Student: The target is an SCP2 domain-containing protein: MSLENVKEQMTQMLGELEALNATVKFDCKEDGIIFLDATQEPAQLSEEDDFADCTIRISTKNLEKLIAGKLDPMLAYTMGKLKIKGSMGTALKLTNLLN

The starting nanobody, numbered sequentially along its chain, is: EVQLLESGGGLVQPGGSLRLSCAASGFISKYSALSWVRQAPGKGPEWVSGISMLNGSIYYADSVQGRFTISRDNSKNTLYLQMNSLRAEDTAVYYCARYEFDPEREGNYGPTISSRGQGTLVTVSS

Tutor: All the structures and binding outcomes here are predictions, with no measurements behind them.

Student: The binder's Tyr109, in CDR3, lies against the target's Thr55, Arg57, Lys83, Ile84 and Lys85. Does phenylalanine in place of Tyr109 bring stronger predicted binding?

Tutor: No, it roughly matches the start, which remains our template. Phenylalanine keeps those contacts and a backbone hydrogen bond to Ile84, so the hydroxyl seems dispensable.

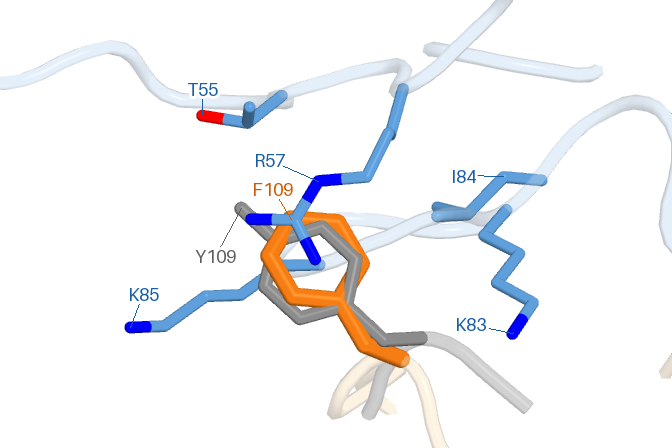
Phenylalanine (orange) in place of Tyr109 (gray), with target Thr55, Arg57 and Lys83 to Lys85 (blue). Only one of the repeated predictions is pictured each time, with dashes for its possible hydrogen bonds; a bond that most other predictions lack is treated as absent in the text.

Student: The binder's Asn108 also bonds to target Ile84, backbone to backbone. Is leucine in its place an improvement or a regression?

Tutor: Neither; it is predicted to perform on par. The bond survives, presumably because it needs no particular side chain.

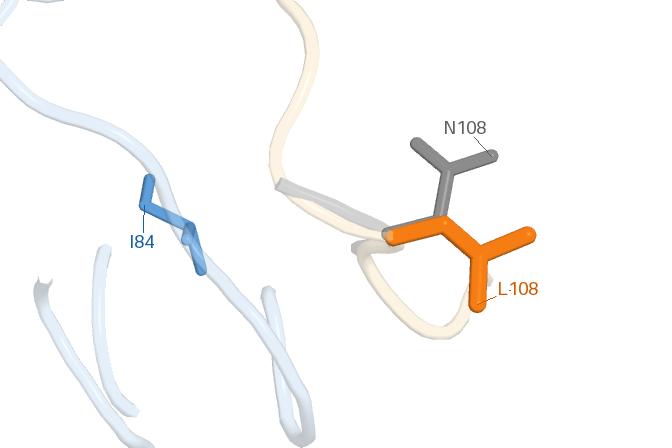
Leucine in place of Asn108, beside target Ile84.

Student: The binder's Phe101, in CDR3, nestles among target Met74, Tyr77, Ile84, Met88 and Ala91. With tyrosine in place of Phe101 and lysine in place of Tyr109 on the target's strands, is binding tightened or loosened?

Tutor: Greatly loosened, by the look of the prediction, and no reliable pose emerges. Burying a hydroxyl or losing the ring at 109 could each be costly, but this mutant cannot separate them.

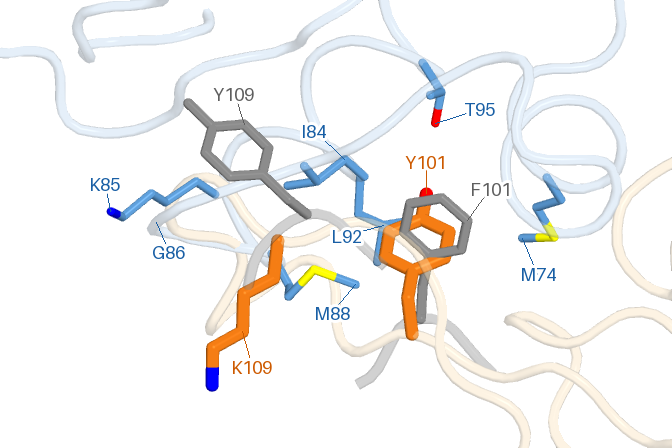
Tyrosine in place of Phe101 and lysine in place of Tyr109, overlaid on the template's pose near target Met74, Ile84, Lys85 and Met88.

Student: What would you expect from aspartate in place of Phe101, alone in that same hydrophobic patch?

Tutor: Much weaker predicted binding, with no dependable placement of the nanobody. A short, charged side chain probably leaves the patch unfilled and is costly to pull out of water.

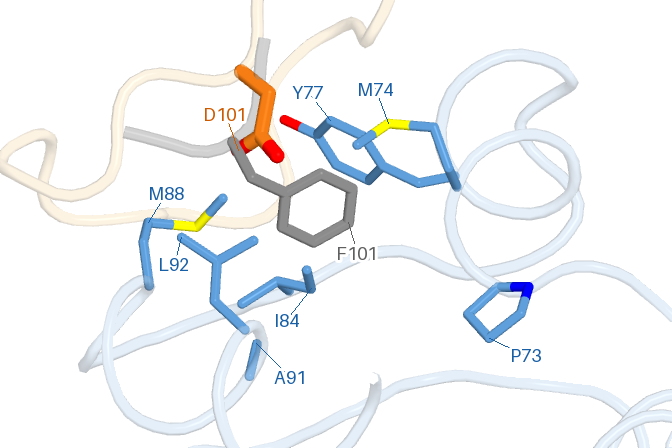
Aspartate in place of Phe101, with target Met74, Tyr77, Ile84 and Met88.

Student: The binder's Arg105 shares a backbone hydrogen bond with target Met88. Does isoleucine in place of Arg105, with serine in place of the strand-covering Tyr109, weaken binding?

Tutor: Yes, sharply in the prediction, and the pose is uncertain. Serine may be too small to cover the strands, though neither mutation is isolated here.

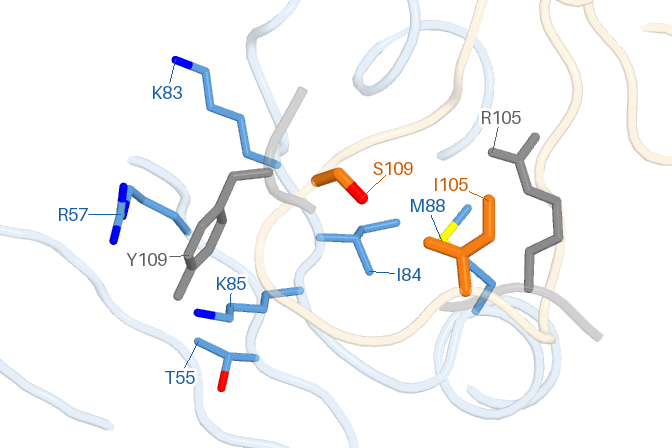
Isoleucine in place of Arg105 and serine in place of Tyr109, superimposed on the template's pose near target Arg57, Lys83, Lys85 and Met88.

Student: In CDR3, Glu106 touches target Gly86, and Pro111 touches target Tyr77. Would arginine in place of Glu106 and glycine in place of Pro111 disrupt binding?

Tutor: No, modelled binding looks undisturbed. Arginine still meets Gly86, while glycine makes no lasting contact. Neither original side chain seems essential.

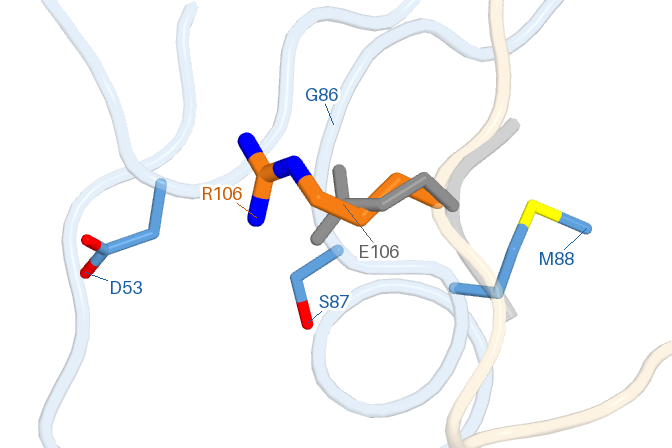
Arginine in place of Glu106, near target Asp53, Gly86, Ser87 and Met88.

Student: Back at the patch around target Met74 and Met88, does arginine in place of Phe101 give stronger binding than the template?

Tutor: No, predicted binding weakens greatly, leaving no trustworthy pose. Since both charges fare badly here, the patch likely needs a nonpolar partner.

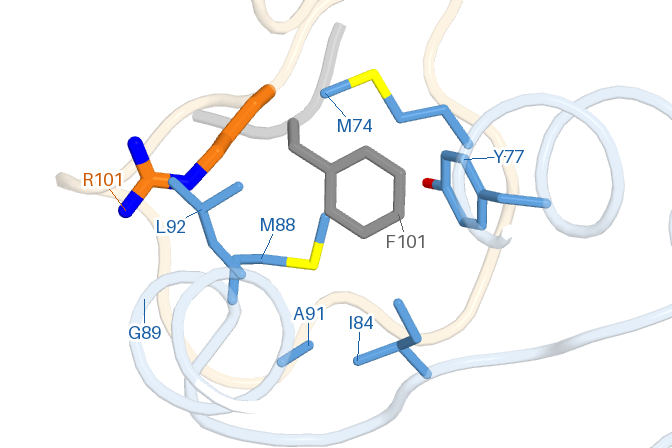
Arginine in place of Phe101, laid onto the template's pose among target Met74, Tyr77, Ile84 and Met88.

Student: Ser32, in CDR1, only grazes target Met74. Is valine in place of Ser32, with methionine in place of Phe101 in the patch, a step forward or back?

Tutor: Neither; computed binding is about level. Valine stays marginal, while methionine keeps the ring's partners and adds target Leu92, although binder residues 105 and 110 lose backbone hydrogen bonds. Hydrophobic bulk may matter more than aromaticity at 101.

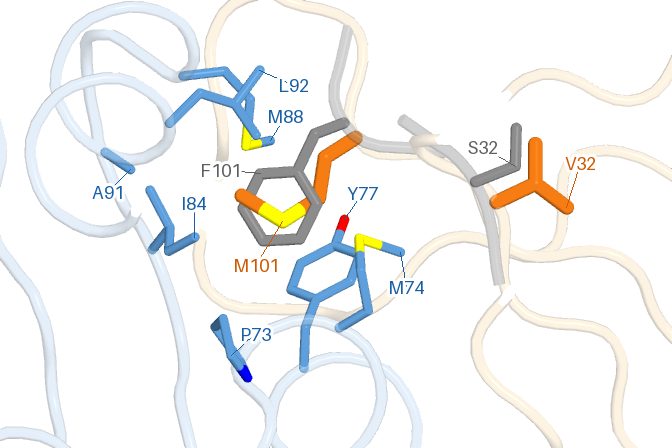
Valine in place of Ser32 and methionine in place of Phe101, with target Met74, Tyr77, Met88 and Leu92.

Student: Tyr59, in CDR2, hydrogen-bonds to the backbone of target Lys70 and rests on Leu71, Leu75 and Met79. With methionine in place of Tyr59 and tryptophan in place of Tyr109 on the strands, does binding tighten or loosen?

Tutor: It is predicted to tighten, and this mutant becomes the template. Methionine keeps the hydrophobic contacts without the Lys70 bond, and tryptophan keeps all of Tyr109's partners. The binder's framework Trp47 gains a hydrogen bond to target Thr78, while its Gly110 loses one to target Tyr77. The broader ring may cover the strands better, or flexible methionine may fit its nonpolar neighbours better; neither can take sole credit.

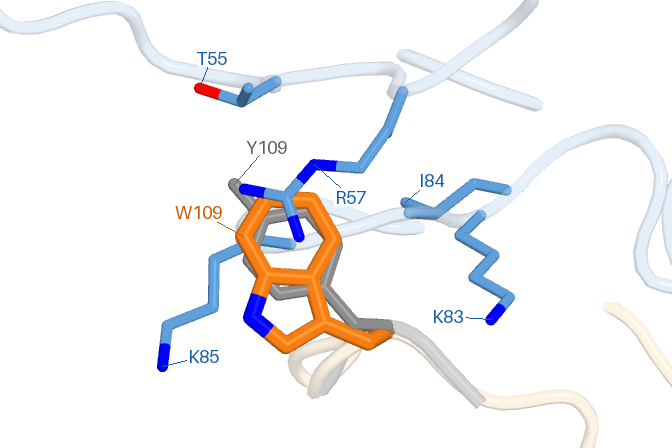
Tryptophan in place of Tyr109, with target Thr55, Arg57 and Lys83 to Lys85.

Student: What, if anything, should methionine in place of Arg105 do, given that residue's backbone bond to target Met88?

Tutor: Probably nothing to predicted binding. The bond persists and methionine now leans against Met88, but that extra contact brings no evident gain.

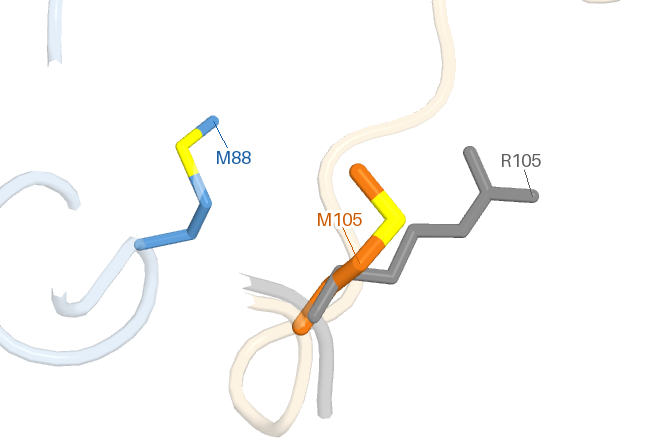
Methionine in place of Arg105, beside target Met88.

Student: Leu54, in CDR2, just brushes target Thr95, Asn96 and Asn99. Does proline in its place weaken binding?

Tutor: No, computed binding looks unaffected. Proline and the binder's Tyr31 both pick up contact with target Met74, perhaps too peripherally to matter.

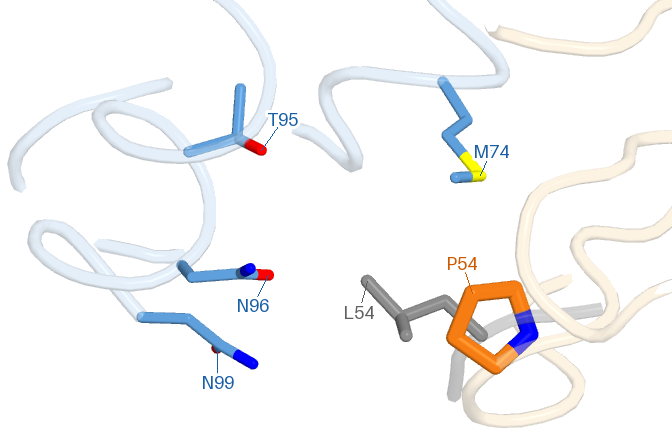
Proline in place of Leu54, with target Met74, Thr95, Asn96 and Asn99.

Student: Gly50, in CDR2, scarcely reaches target Leu75. Would aspartate in place of Gly50 disrupt binding?

Tutor: Yes, severely according to the prediction, and no convincing pose remains. There is probably little room beside that hydrophobic helix, especially for a charge.

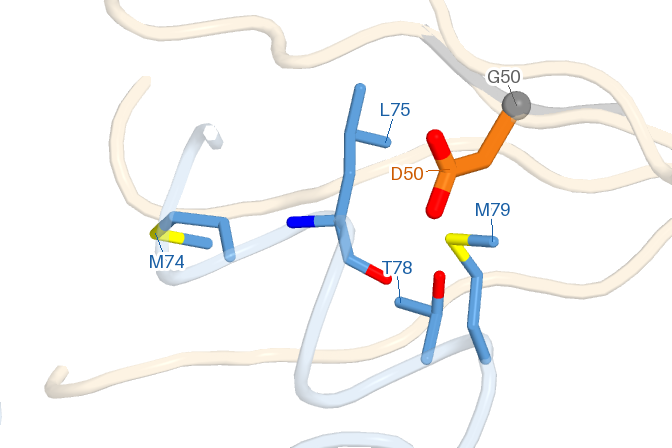
Aspartate in place of Gly50, overlaid on the template's pose near target Met74, Leu75, Thr78 and Met79.

Student: Does tyrosine in place of Arg105, the backbone partner of target Met88, bring stronger binding?

Tutor: No, it is predicted to match the template. Tyrosine loses the bond and only skims target Gly86 and Met88, suggesting that this position contributes little.

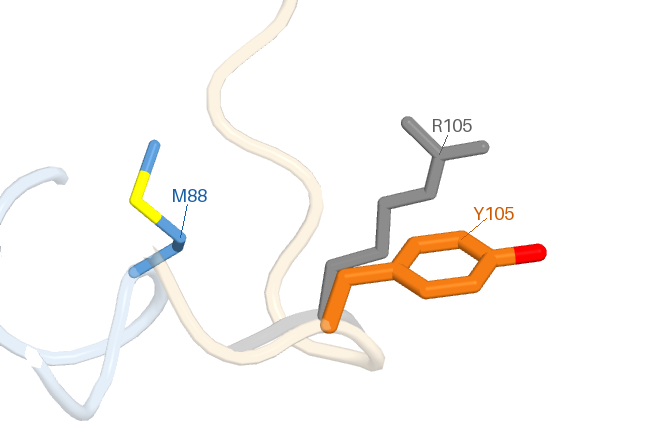
Tyrosine in place of Arg105, beside target Met88.

Student: Gly107, in CDR3, bonds backbone to backbone with target Gly86. Is valine in place of Gly107 an improvement or a regression?

Tutor: A predicted improvement, and it joins the template. Valine keeps the bond and presses against target Ile84 and Met88, while the binder's Phe101 gains contact with target Thr78. The branched side chain likely fills hydrophobic space that glycine leaves empty.

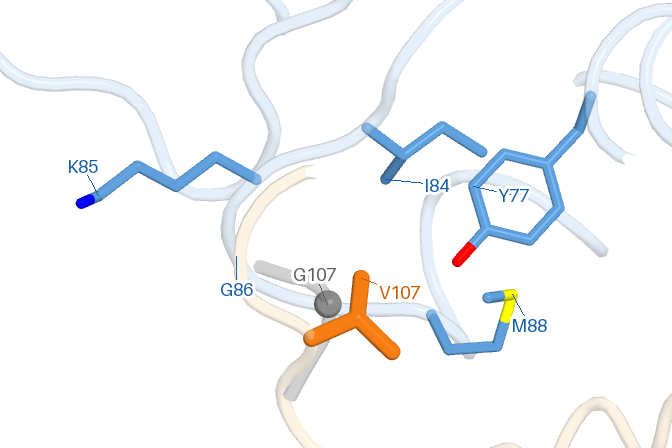
Valine in place of Gly107, with target Tyr77, Ile84, Gly86 and Met88.

Student: The binder's Gly110 now makes only glancing contact with target Tyr77, Lys83 and Ile84. With glutamate in its place, is binding tightened or loosened?

Tutor: Tightened, going by the prediction, so the template takes this mutation too. Glutamate lies along Lys83 and forms a salt bridge with it, and the backbone hydrogen bond to Tyr77 returns. Pairing opposite charges plausibly explains the gain.

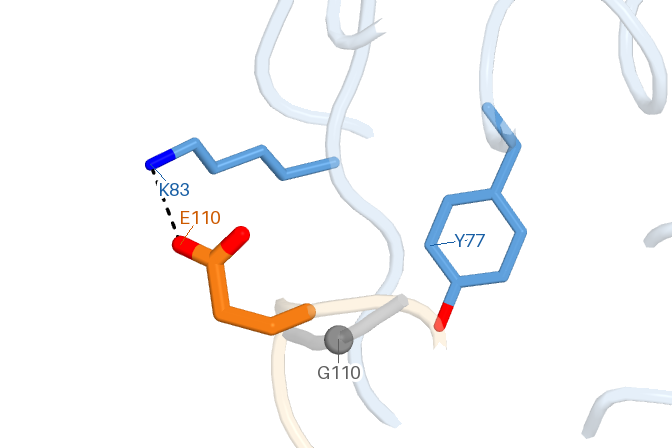
Glutamate in place of Gly110, with target Tyr77 and Lys83.

Student: Ser57, in CDR2, touches and hydrogen-bonds to target Asp72. What would you expect from glycine in place of Ser57?

Tutor: Probably no change in modelled binding. Both Asp72 contacts go and glycine merely grazes target Leu75, while the binder's Leu54 settles against target Thr95. The serine's bond may be worth little because water can replace it.

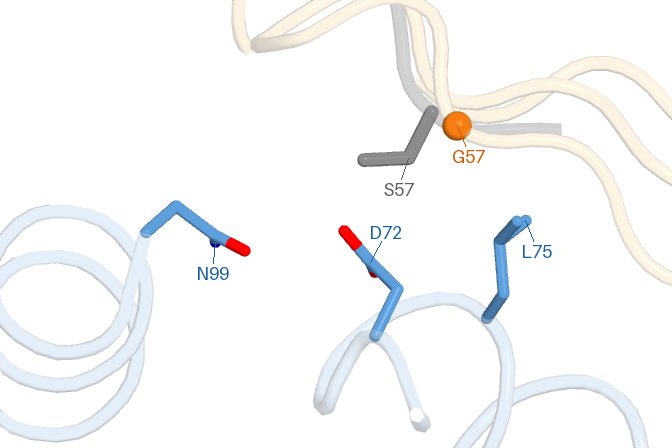
Glycine in place of Ser57, with target Asp72, Leu75 and Asn99.

Student: Tyr99, in CDR3, rests on target Thr78. Does histidine in place of Tyr99 weaken binding?

Tutor: Yes, it is predicted to, so the template keeps tyrosine. Histidine still touches Thr78, so the contacts don't explain the loss.

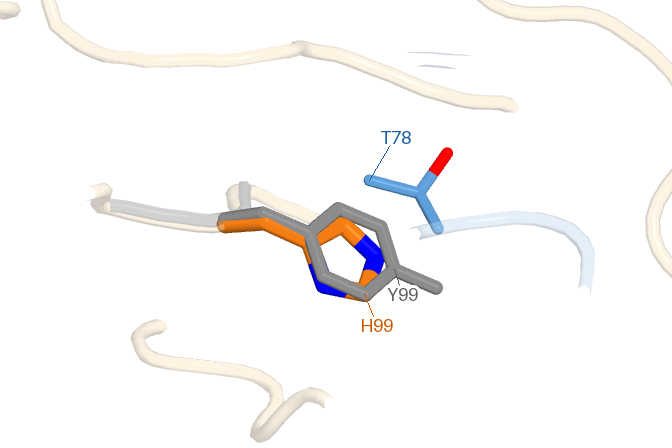
Histidine in place of Tyr99, beside target Thr78.

Student: Which design comes out best overall?

Tutor: The one with methionine in place of Tyr59, valine in place of Gly107, tryptophan in place of Tyr109 and glutamate in place of Gly110. Its interface is modelled with confidence, and it is predicted to bind far better than the start: EVQLLESGGGLVQPGGSLRLSCAASGFISKYSALSWVRQAPGKGPEWVSGISMLNGSIMYADSVQGRFTISRDNSKNTLYLQMNSLRAEDTAVYYCARYEFDPEREVNWEPTISSRGQGTLVTVSS

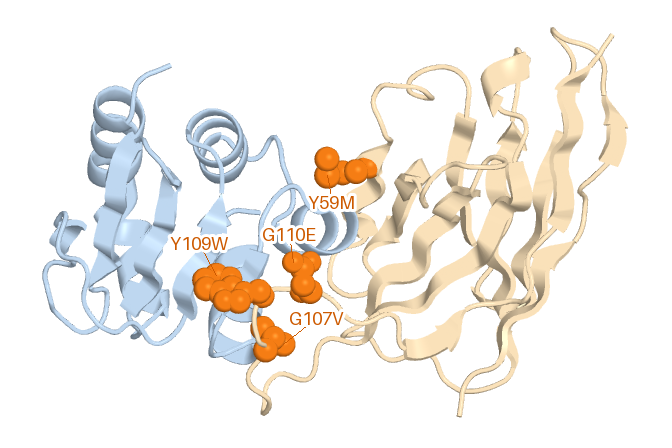
The whole complex, with the target pale blue, the binder pale orange and the mutated side chains as orange spheres.

Student: So what does this target want from a binder?

Tutor: The predictions favor a CDR3 that hydrogen-bonds along the target's backbone from Ile84 to Gly89 and covers the nearby surface. That means a bulky hydrophobic residue at binder position 101, a compact one such as valine at 107, an aromatic ring at 109, glutamate at 110 facing target Lys83, and tyrosine rather than histidine at 99. The binder's Trp47 and Met59 cover the target's helix around Leu75, Thr78 and Met79.

Binder positions 54, 57, 105, 106 and 108 tolerate the mutations tried. The predictions argue against charge at 101, aspartate at 50 and, less certainly because those mutations come paired with others, lysine or serine at 109.